# Shaping a nanobody interface with an Hpt domain-containing protein

The target is an Hpt domain-containing protein from a Flavobacteriales bacterium.

Target sequence: MNTPSIDLSYLERLYKGDRARVHAWVNIYLEELPILLERMDTCIQQDDAAGLVQVLHDLRPQAHYLGAREMHDILERMGSEARSRGASACTSRALELRAVCQAVERSLRTSFRPA

Starting nanobody, numbered sequentially along the chain: QVQLVESGGGSVQAGGSLRLSCAASGYSLTILAAGWFRQAPGKEREGVAALNSSGTPKYYADSVKGRFTVSLDNAKNTVYLQMNSLKPEDTALYYCAALIRQRDPSGTTYRYVYWGQGTQVTVSA

Structure prediction before any mutation:
């Protein structure tokens, strides 16, 4: 299984190829992600399915903008599991989501590494 | 650098038992959550069992409930999976994953998920 891929073409079209603006968006994403993941952990620990579903909905547009297919797929599965089985049942899937977000972060940092 | 090392895999006849271990090593680490995953040939990876930092089990796959037990020894930074009443359909490569909090020498904390390399479990009829 390959490292999760990203596709920045959506953001590049949005900003008409202005890499500095794409990079600024990515930096905001990287700043916000830990906060959302901490909320996810809290919802899982408290078995708060509604709160967890809200965190997943907040993350979903980010997966779309980044073209992160594996991240999107995990978010969909985790949302279904939260609604049908409760938030605490998502502990295993949350480990997978964090791992995919880490791989996405590595890919993003490589894309903006100085030459 | 954090390393997760699995051990305890092997071959066993149906009805048998195995105990998998996943030892975490690294500077000033705390396990915040951990889990076991498995992947059989031609199948997607699935979560098997998971627990939080207190060692409380939070998840078991339906196919393993009542047969498998996940546990944590914080003193040894080791996560275990006790597998009883094994069936041929439990045959898979088993991986551990853990959310690790570390504090570097400068005092900065960070959280990162690490995976082990996997250990094979084979259950013959």
């Amino acid at each position: 299984m390959n490292t999760p891929s990203i596709d920045l073409s959506y953001l590049e079209r949005l900003y008409k190829g202005d890499r500095a603006r794409v990079h600024a968006w990515v930096n905001i994403y990287l700043e916000e992600l830990p906060i959302l993941l901490e909320r996810m952990d809290t919802c899982i620990q408290q078995d708060d399915a509604a709160g967890l579903v809200q965190v997943l909905h907040d993350l979903r547009p980010q997966a779309h903008y980044l073209g992160a297919r594996e991240m999107h797929d995990i978010l969909e599965r985790m949302g279904s599991e939260a609604r049908s089985r409760g938030a605490s049942a998502c502990t295993s899937r949350a480990l997978e989501l964090r791992a995919v977000c880490q791989a996405v972060e590595r890919s993003l940092r490589t894309s903006f590494r100085p030459a | 650098q954090v390393q997760l090392v699995e051990s305890g895999g092997g071959s066993v006849q149906a009805g048998g038992s195995l105990r998998l271990s996943c030892a975490a090593s690294g500077y000033s680490l705390t396990i915040l959550a951990a889990g076991w995953f498995r992947q059989a040939p031609g199948k997607e990876r699935e979560g098997v069992a998971a627990l939080n930092s207190s060692g409380t089990p939070k998840y078991y796959a339906d196919s393993v409930k009542g047969r498998f037990t996940v546990s944590l020894d914080n003193a040894k930074n080791t996560v275990y999976l006790q597998m009883n009443s094994l069936k041929p359909e439990d045959t898979a490569l088993y991986y551990c994953a853990a959310l690790i909090r570390q504090r570097d020498p400068s005092g900065t904390t960070y959280r990162y998920v690490y995976w082990g390399q996997g250990t094979q479990v084979t259950v013959s009829a």

All structures and binding outcomes here are computed predictions, not experimental measurements.

## The CDR3 and CDR2 contacts

The first mutant is Y112S+V113L. In the binder's CDR3, Y112 rests on target Q102 and hydrogen-bonds to target R106, while V113 lies against target R98 and A99 and makes a backbone hydrogen bond to Q102. Against the starting design, the prediction is far worse. No reliable binding pose emerges, perhaps because serine removes the ring or leucine fits poorly.

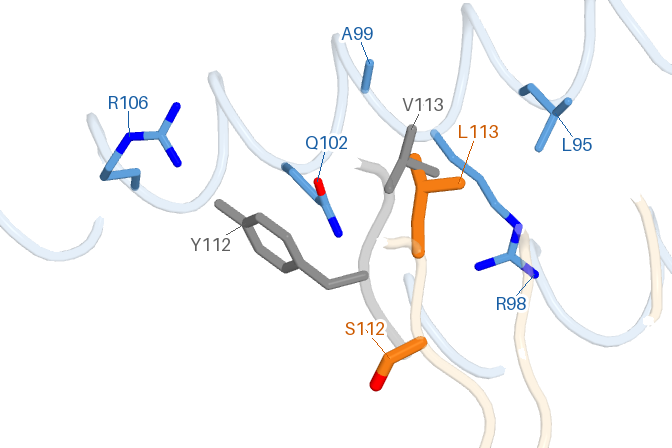
Y112S+V113L near target R98, A99, Q102 and R106, with old side chains gray, new ones orange and target residues blue. Each close-up shows one of several predicted models, with close polar atoms joined by dashes; the description keeps to bonds found in a majority of the models.

K58Y+Y112E changes binder Y112 again, along with K58, which touches target T91. The computed outcome is strongly negative for binding. The nanobody cannot be placed with confidence, so contacts offer no explanation.

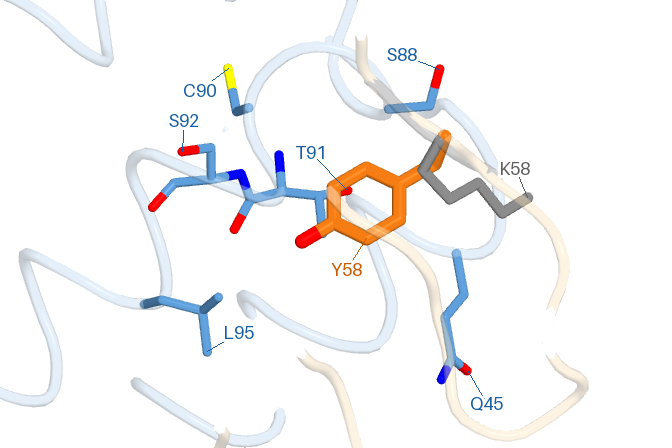
K58Y, overlaid on the earlier pose, near target S88, T91 and S92.

L99Y+R111Q+Y112E replaces a leucine lying against target R98, an arginine salt-bridged to target E38, and the tyrosine on target Q102. Taken together, this is a predicted improvement, and it becomes the running best. Binder Y99 both packs against and hydrogen-bonds to target R98, Q111 has no lasting contact, and E112 still touches target Q102. The new bond may help, as may reduced positive charge near the target's arginines, but no change is isolated.

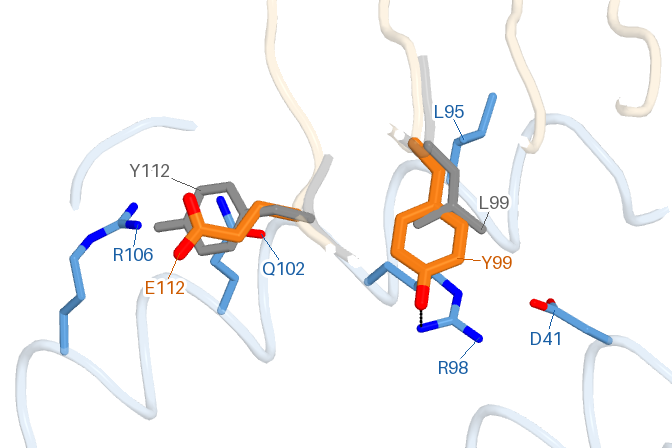
L99Y and Y112E near target D41, R98, Q102 and R106.

K58Y+E112N+V113N alters the contacts with target T91, Q102, R98 and A99. As a variant of the running best, it is predicted to be a much weaker binder. Its placement is uncertain. Asparagine at 113 may be too polar for valine's packing role, although K58Y also appears in an earlier setback.

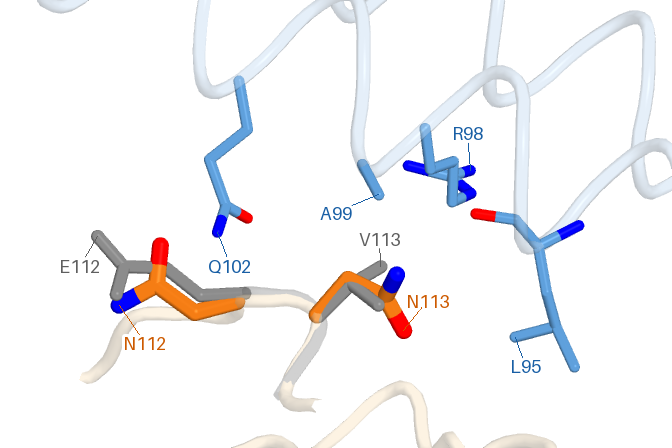
E112N and V113N, overlaid on the earlier pose, near target R98, A99 and Q102.

Y59F+V113A changes the same valine and a CDR2 tyrosine that rests on target A89 and S92. On evaluation, this binder is expected to bind much more weakly than the running best. It finds no convincing pose. Both changes remove atoms, so either the hydroxyl or valine's methyl groups may matter.

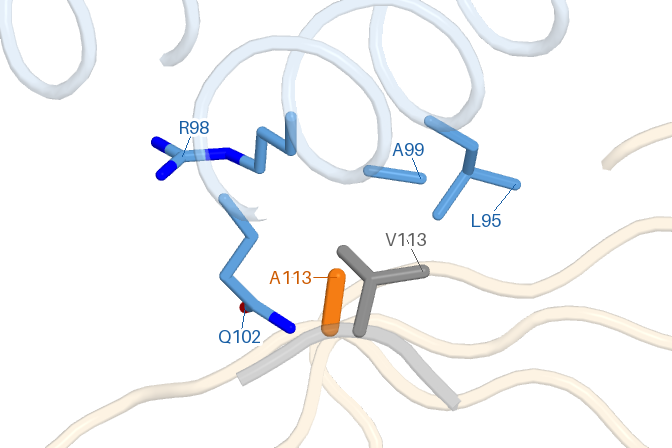
V113A near target L95, R98, A99 and Q102.

Y59F+Y99F+V113P alters those two positions and the tyrosine bonded to target R98. Relative to the running best, the prediction is far worse, with no dependable pose. Phenylalanine lacks tyrosine's hydroxyl and proline lacks a backbone NH, so the hydrogen bonds to target R98 and Q102 are plausibly at risk.

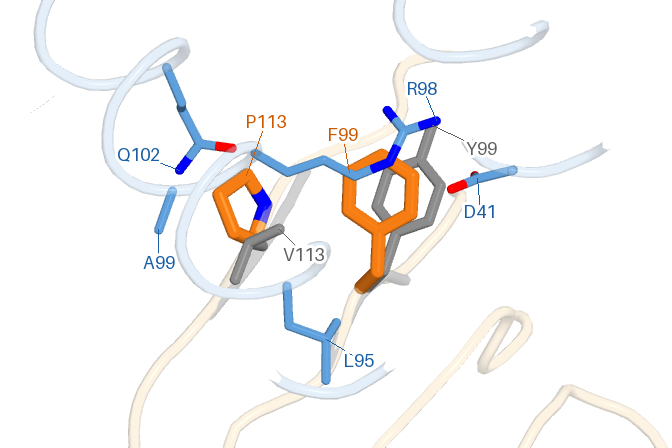
Y99F and V113P, overlaid on the earlier pose, near target D41, R98 and Q102.

## Around target L95 and R98

In A34F+Y99W, the original CDR1 alanine grazes target L95 and the tyrosine engages target R98. The computed effect on binding is sharply negative. No clear pose remains, and the larger rings may need more room than this region offers.

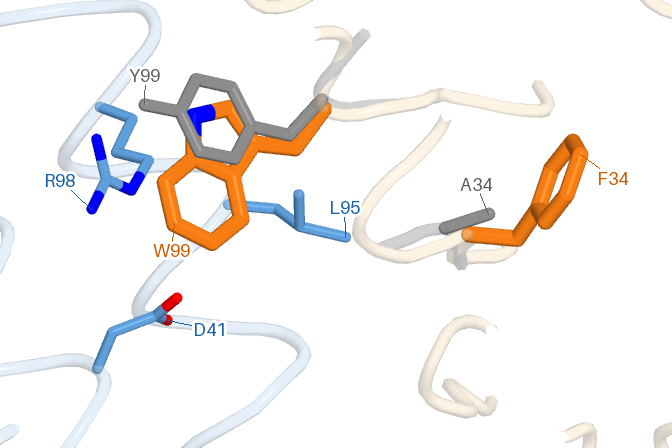
A34F+Y99W near target D41, L95 and R98.

Y99L+Y110F replaces the tyrosine bonded to target R98 and another that has no persistent target contact. Overall, this is a predicted setback. Binder L99 still lies against R98 but makes no hydrogen bond, and F110 gains no contact. The lost bond is one possible cause, and an effect of Y110F on loop shape is another.

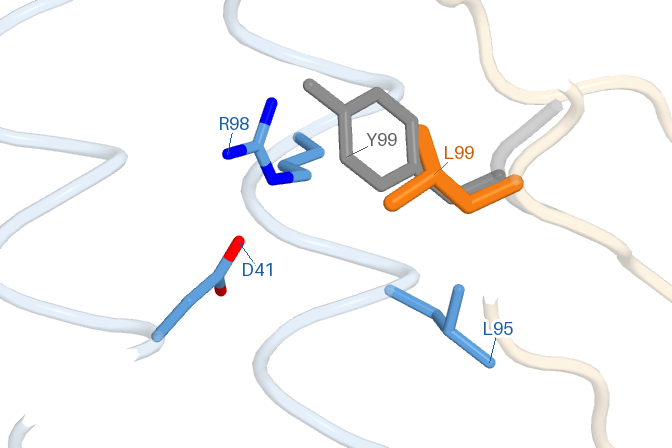
Y99L near target D41, L95 and R98.

A33G+A34T+E112L changes two alanines that brush target L95 and the glutamate on target Q102. This variant of the running best is modelled as a far weaker binder. Without a trustworthy pose, the cause is unclear, though glycine may loosen CDR1 and leucine may suit its polar surroundings poorly.

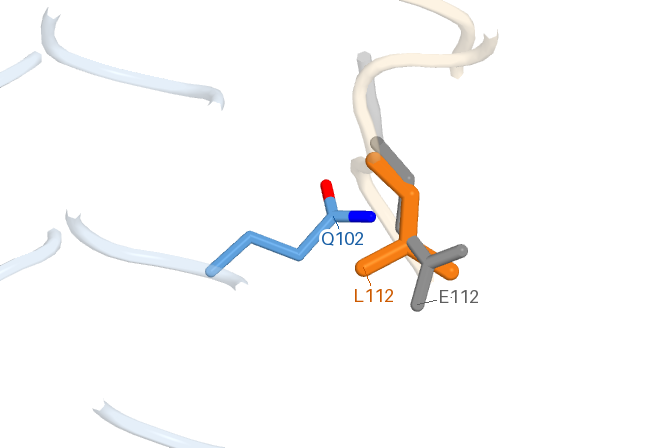
E112L beside target Q102.

In G35I+K58N, the glycine lightly touches target L95 and the lysine meets target T91. Once evaluated, this mutant is predicted to bind far more weakly than the running best. Its pose is unresolved. A branched side chain may not fit in glycine's place, but losing the lysine could also contribute.

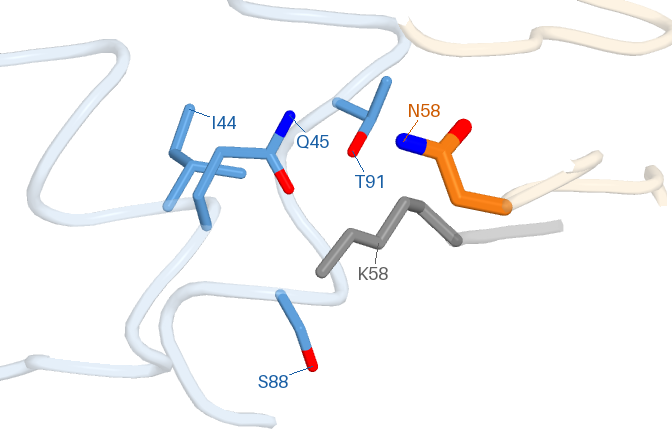
K58N near target I44, Q45, S88 and T91.

## CDR2 positions 50 to 59 and the CDR3 flanks

P57A+Y99L replaces a proline with no stable target contact and the tyrosine bonded to target R98. Against the running best, the prediction is better, and both changes are carried forward. Binder A57 now meets target S88, L99 stays against target R98, and K58 loses its contact with target T91. Since Y99L accompanies a setback when paired with Y110F, P57A is the likelier source of the gain, perhaps by letting CDR2 settle differently.

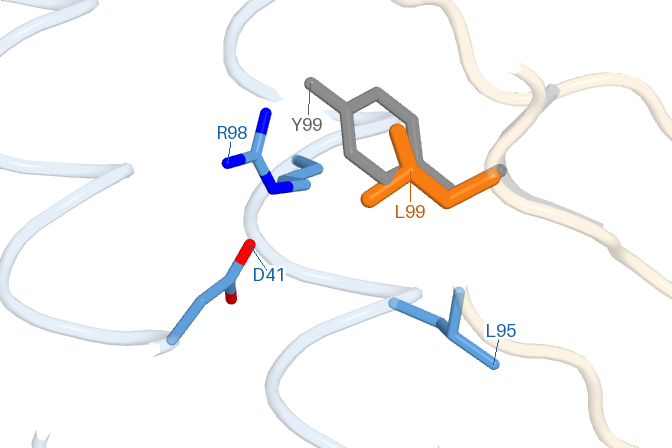
Y99L beside target R98, with target D41 and L95 also drawn.

L51I+S54D changes residues that only skim target T91 and Q45, respectively. Computed against the running best, the outcome is negative for binding. Binder I51 remains marginal, while D54 gains a hydrogen bond to target Q45. These contacts do not explain the loss, and they show that an added bond need not improve a design.

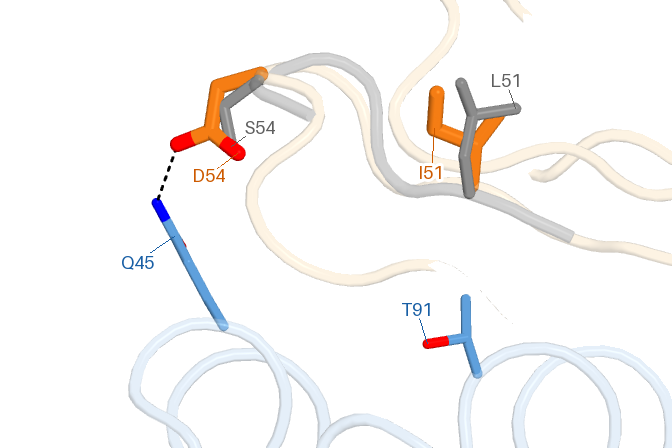
L51I+S54D near target Q45 and T91.

A50H+L99V+E112M changes an alanine set against target T91 and S92, plus the residues on target R98 and Q102. In sum, it is a large predicted setback. No reliable complex emerges. Histidine may crowd the helix where alanine fits, although the CDR3 changes could share the blame.

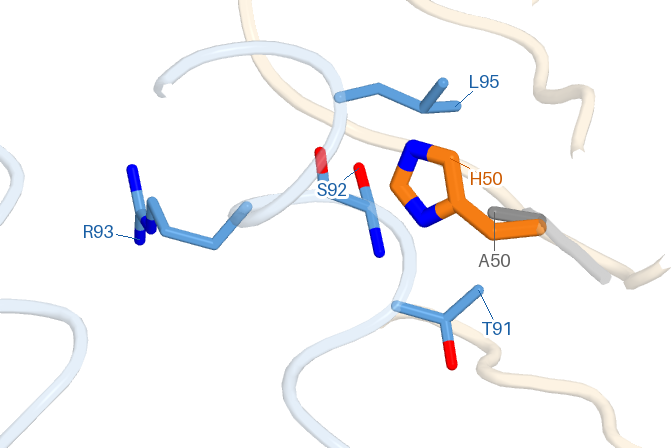
A50H, overlaid on the earlier pose, near target T91, S92 and L95.

A57I+V113Q replaces the alanine on target S88 and the valine on target R98 and A99. As a variant of the running best, it is expected to be a much weaker binder. The pose is indeterminate, possibly because one or both larger side chains exceed the available space.

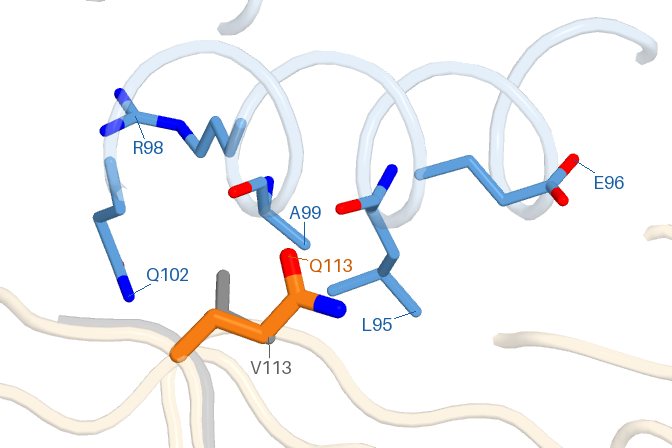
V113Q, overlaid on the earlier pose, near target R98, A99 and Q102.

In T30S+L99Q, the threonine has no regular target contact and the leucine lies against target R98. On evaluation, this binder is predicted to bind more strongly than the running best, which it replaces. Binder Q99 keeps the packing and adds a hydrogen bond to target D41, while binder Q111 gains one to target R98. Glutamine's flexible stem and polar tip probably suit this charged patch, though a contribution from T30S cannot be excluded.

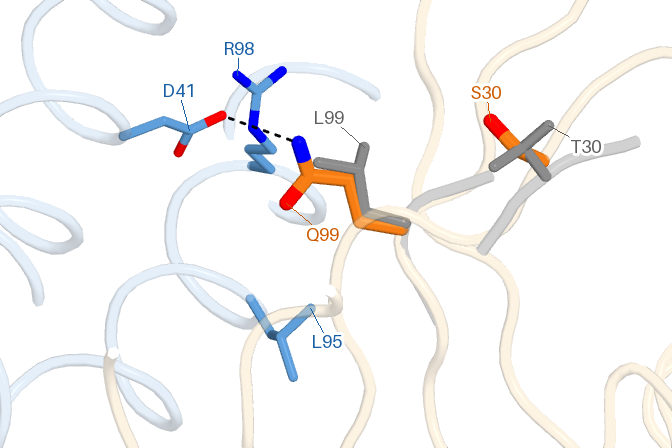
T30S+L99Q, shown with target D41, L95 and R98.

A57G+Y59L alters the alanine on target S88 and the tyrosine on target A89 and S92. With the running best as reference, the prediction is far worse. The nanobody has no well-defined placement, perhaps because losing a methyl group and a ring leaves CDR2 too little support.

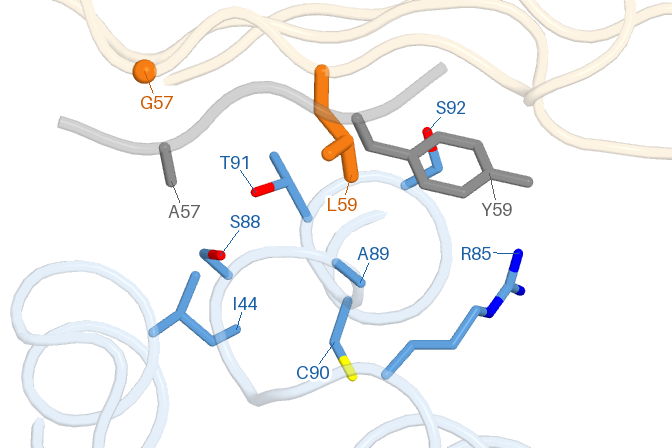
A57G+Y59L, overlaid on the earlier pose, near target S88, A89 and S92.

A57M+E112H changes the same alanine and the glutamate that touches target Q102 and, in the running best, forms a salt bridge with target R106. The computed result is strongly negative for binding. Binder M57 reaches target I44 and Q45 as well as S88. Binder H112 keeps the Q102 contact without the salt bridge, and Q111 loses its bond to target R98. The extra packing apparently fails to offset these polar losses.

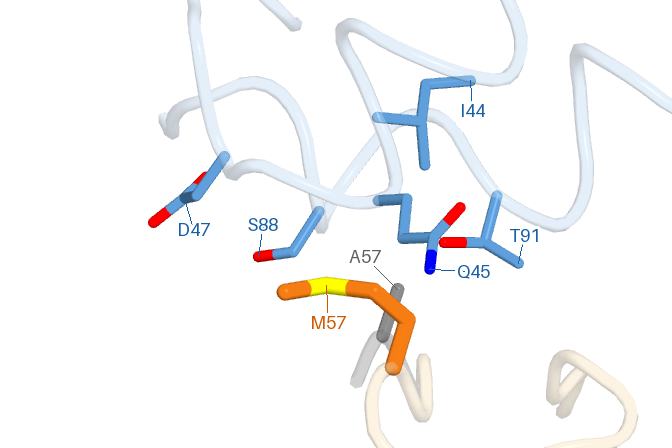
A57M near target I44, Q45 and S88.

## The whole interface

The best design overall carries T30S+P57A+L99Q+R111Q+Y112E. It is predicted to bind far better than the starting nanobody, and its interface is modelled with confidence.

Final sequence: QVQLVESGGGSVQAGGSLRLSCAASGYSLSILAAGWFRQAPGKEREGVAALNSSGTAKYYADSVKGRFTVSLDNAKNTVYLQMNSLKPEDTALYYCAAQIRQRDPSGTTYQEVYWGQGTQVTVSA

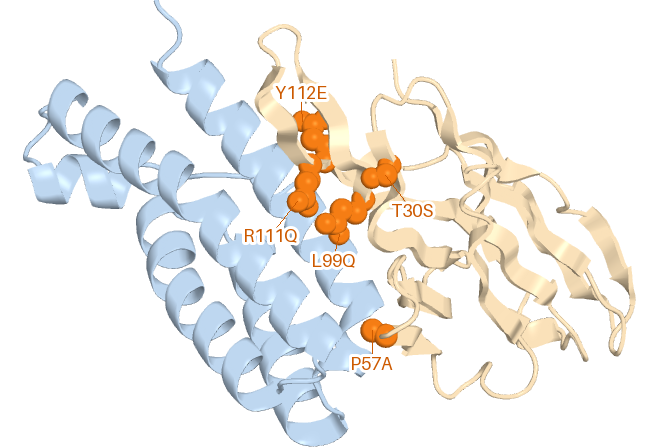
The final complex, with the target pale blue, the binder pale orange and side chains that differ from the start as orange spheres.

The predictions favor close packing along the target's helical surface from S88 to A99, supplied by binder F37, A50, A57, Y59, V113 and W115. Charged contacts flank it, with binder framework residues E44, R45 and D62 pairing with target R77, E96 and R85, respectively. No mutant tests the framework positions.

In CDR3, the predictions favor polar partners for the target's charges: glutamine at 99 for D41 and R98, glutamine at 111 for R98, and glutamate at 112 for R106. At the packing positions, they favor alanine at 50 and 57, tyrosine at 59 and valine at 113.

They argue against enlarging binder positions 34, 35, 50 or 57, and against replacing K58, Y59, E112 or V113. Every such mutant is predicted to bind much more weakly, although each carries several changes, so these cautions rest on combinations.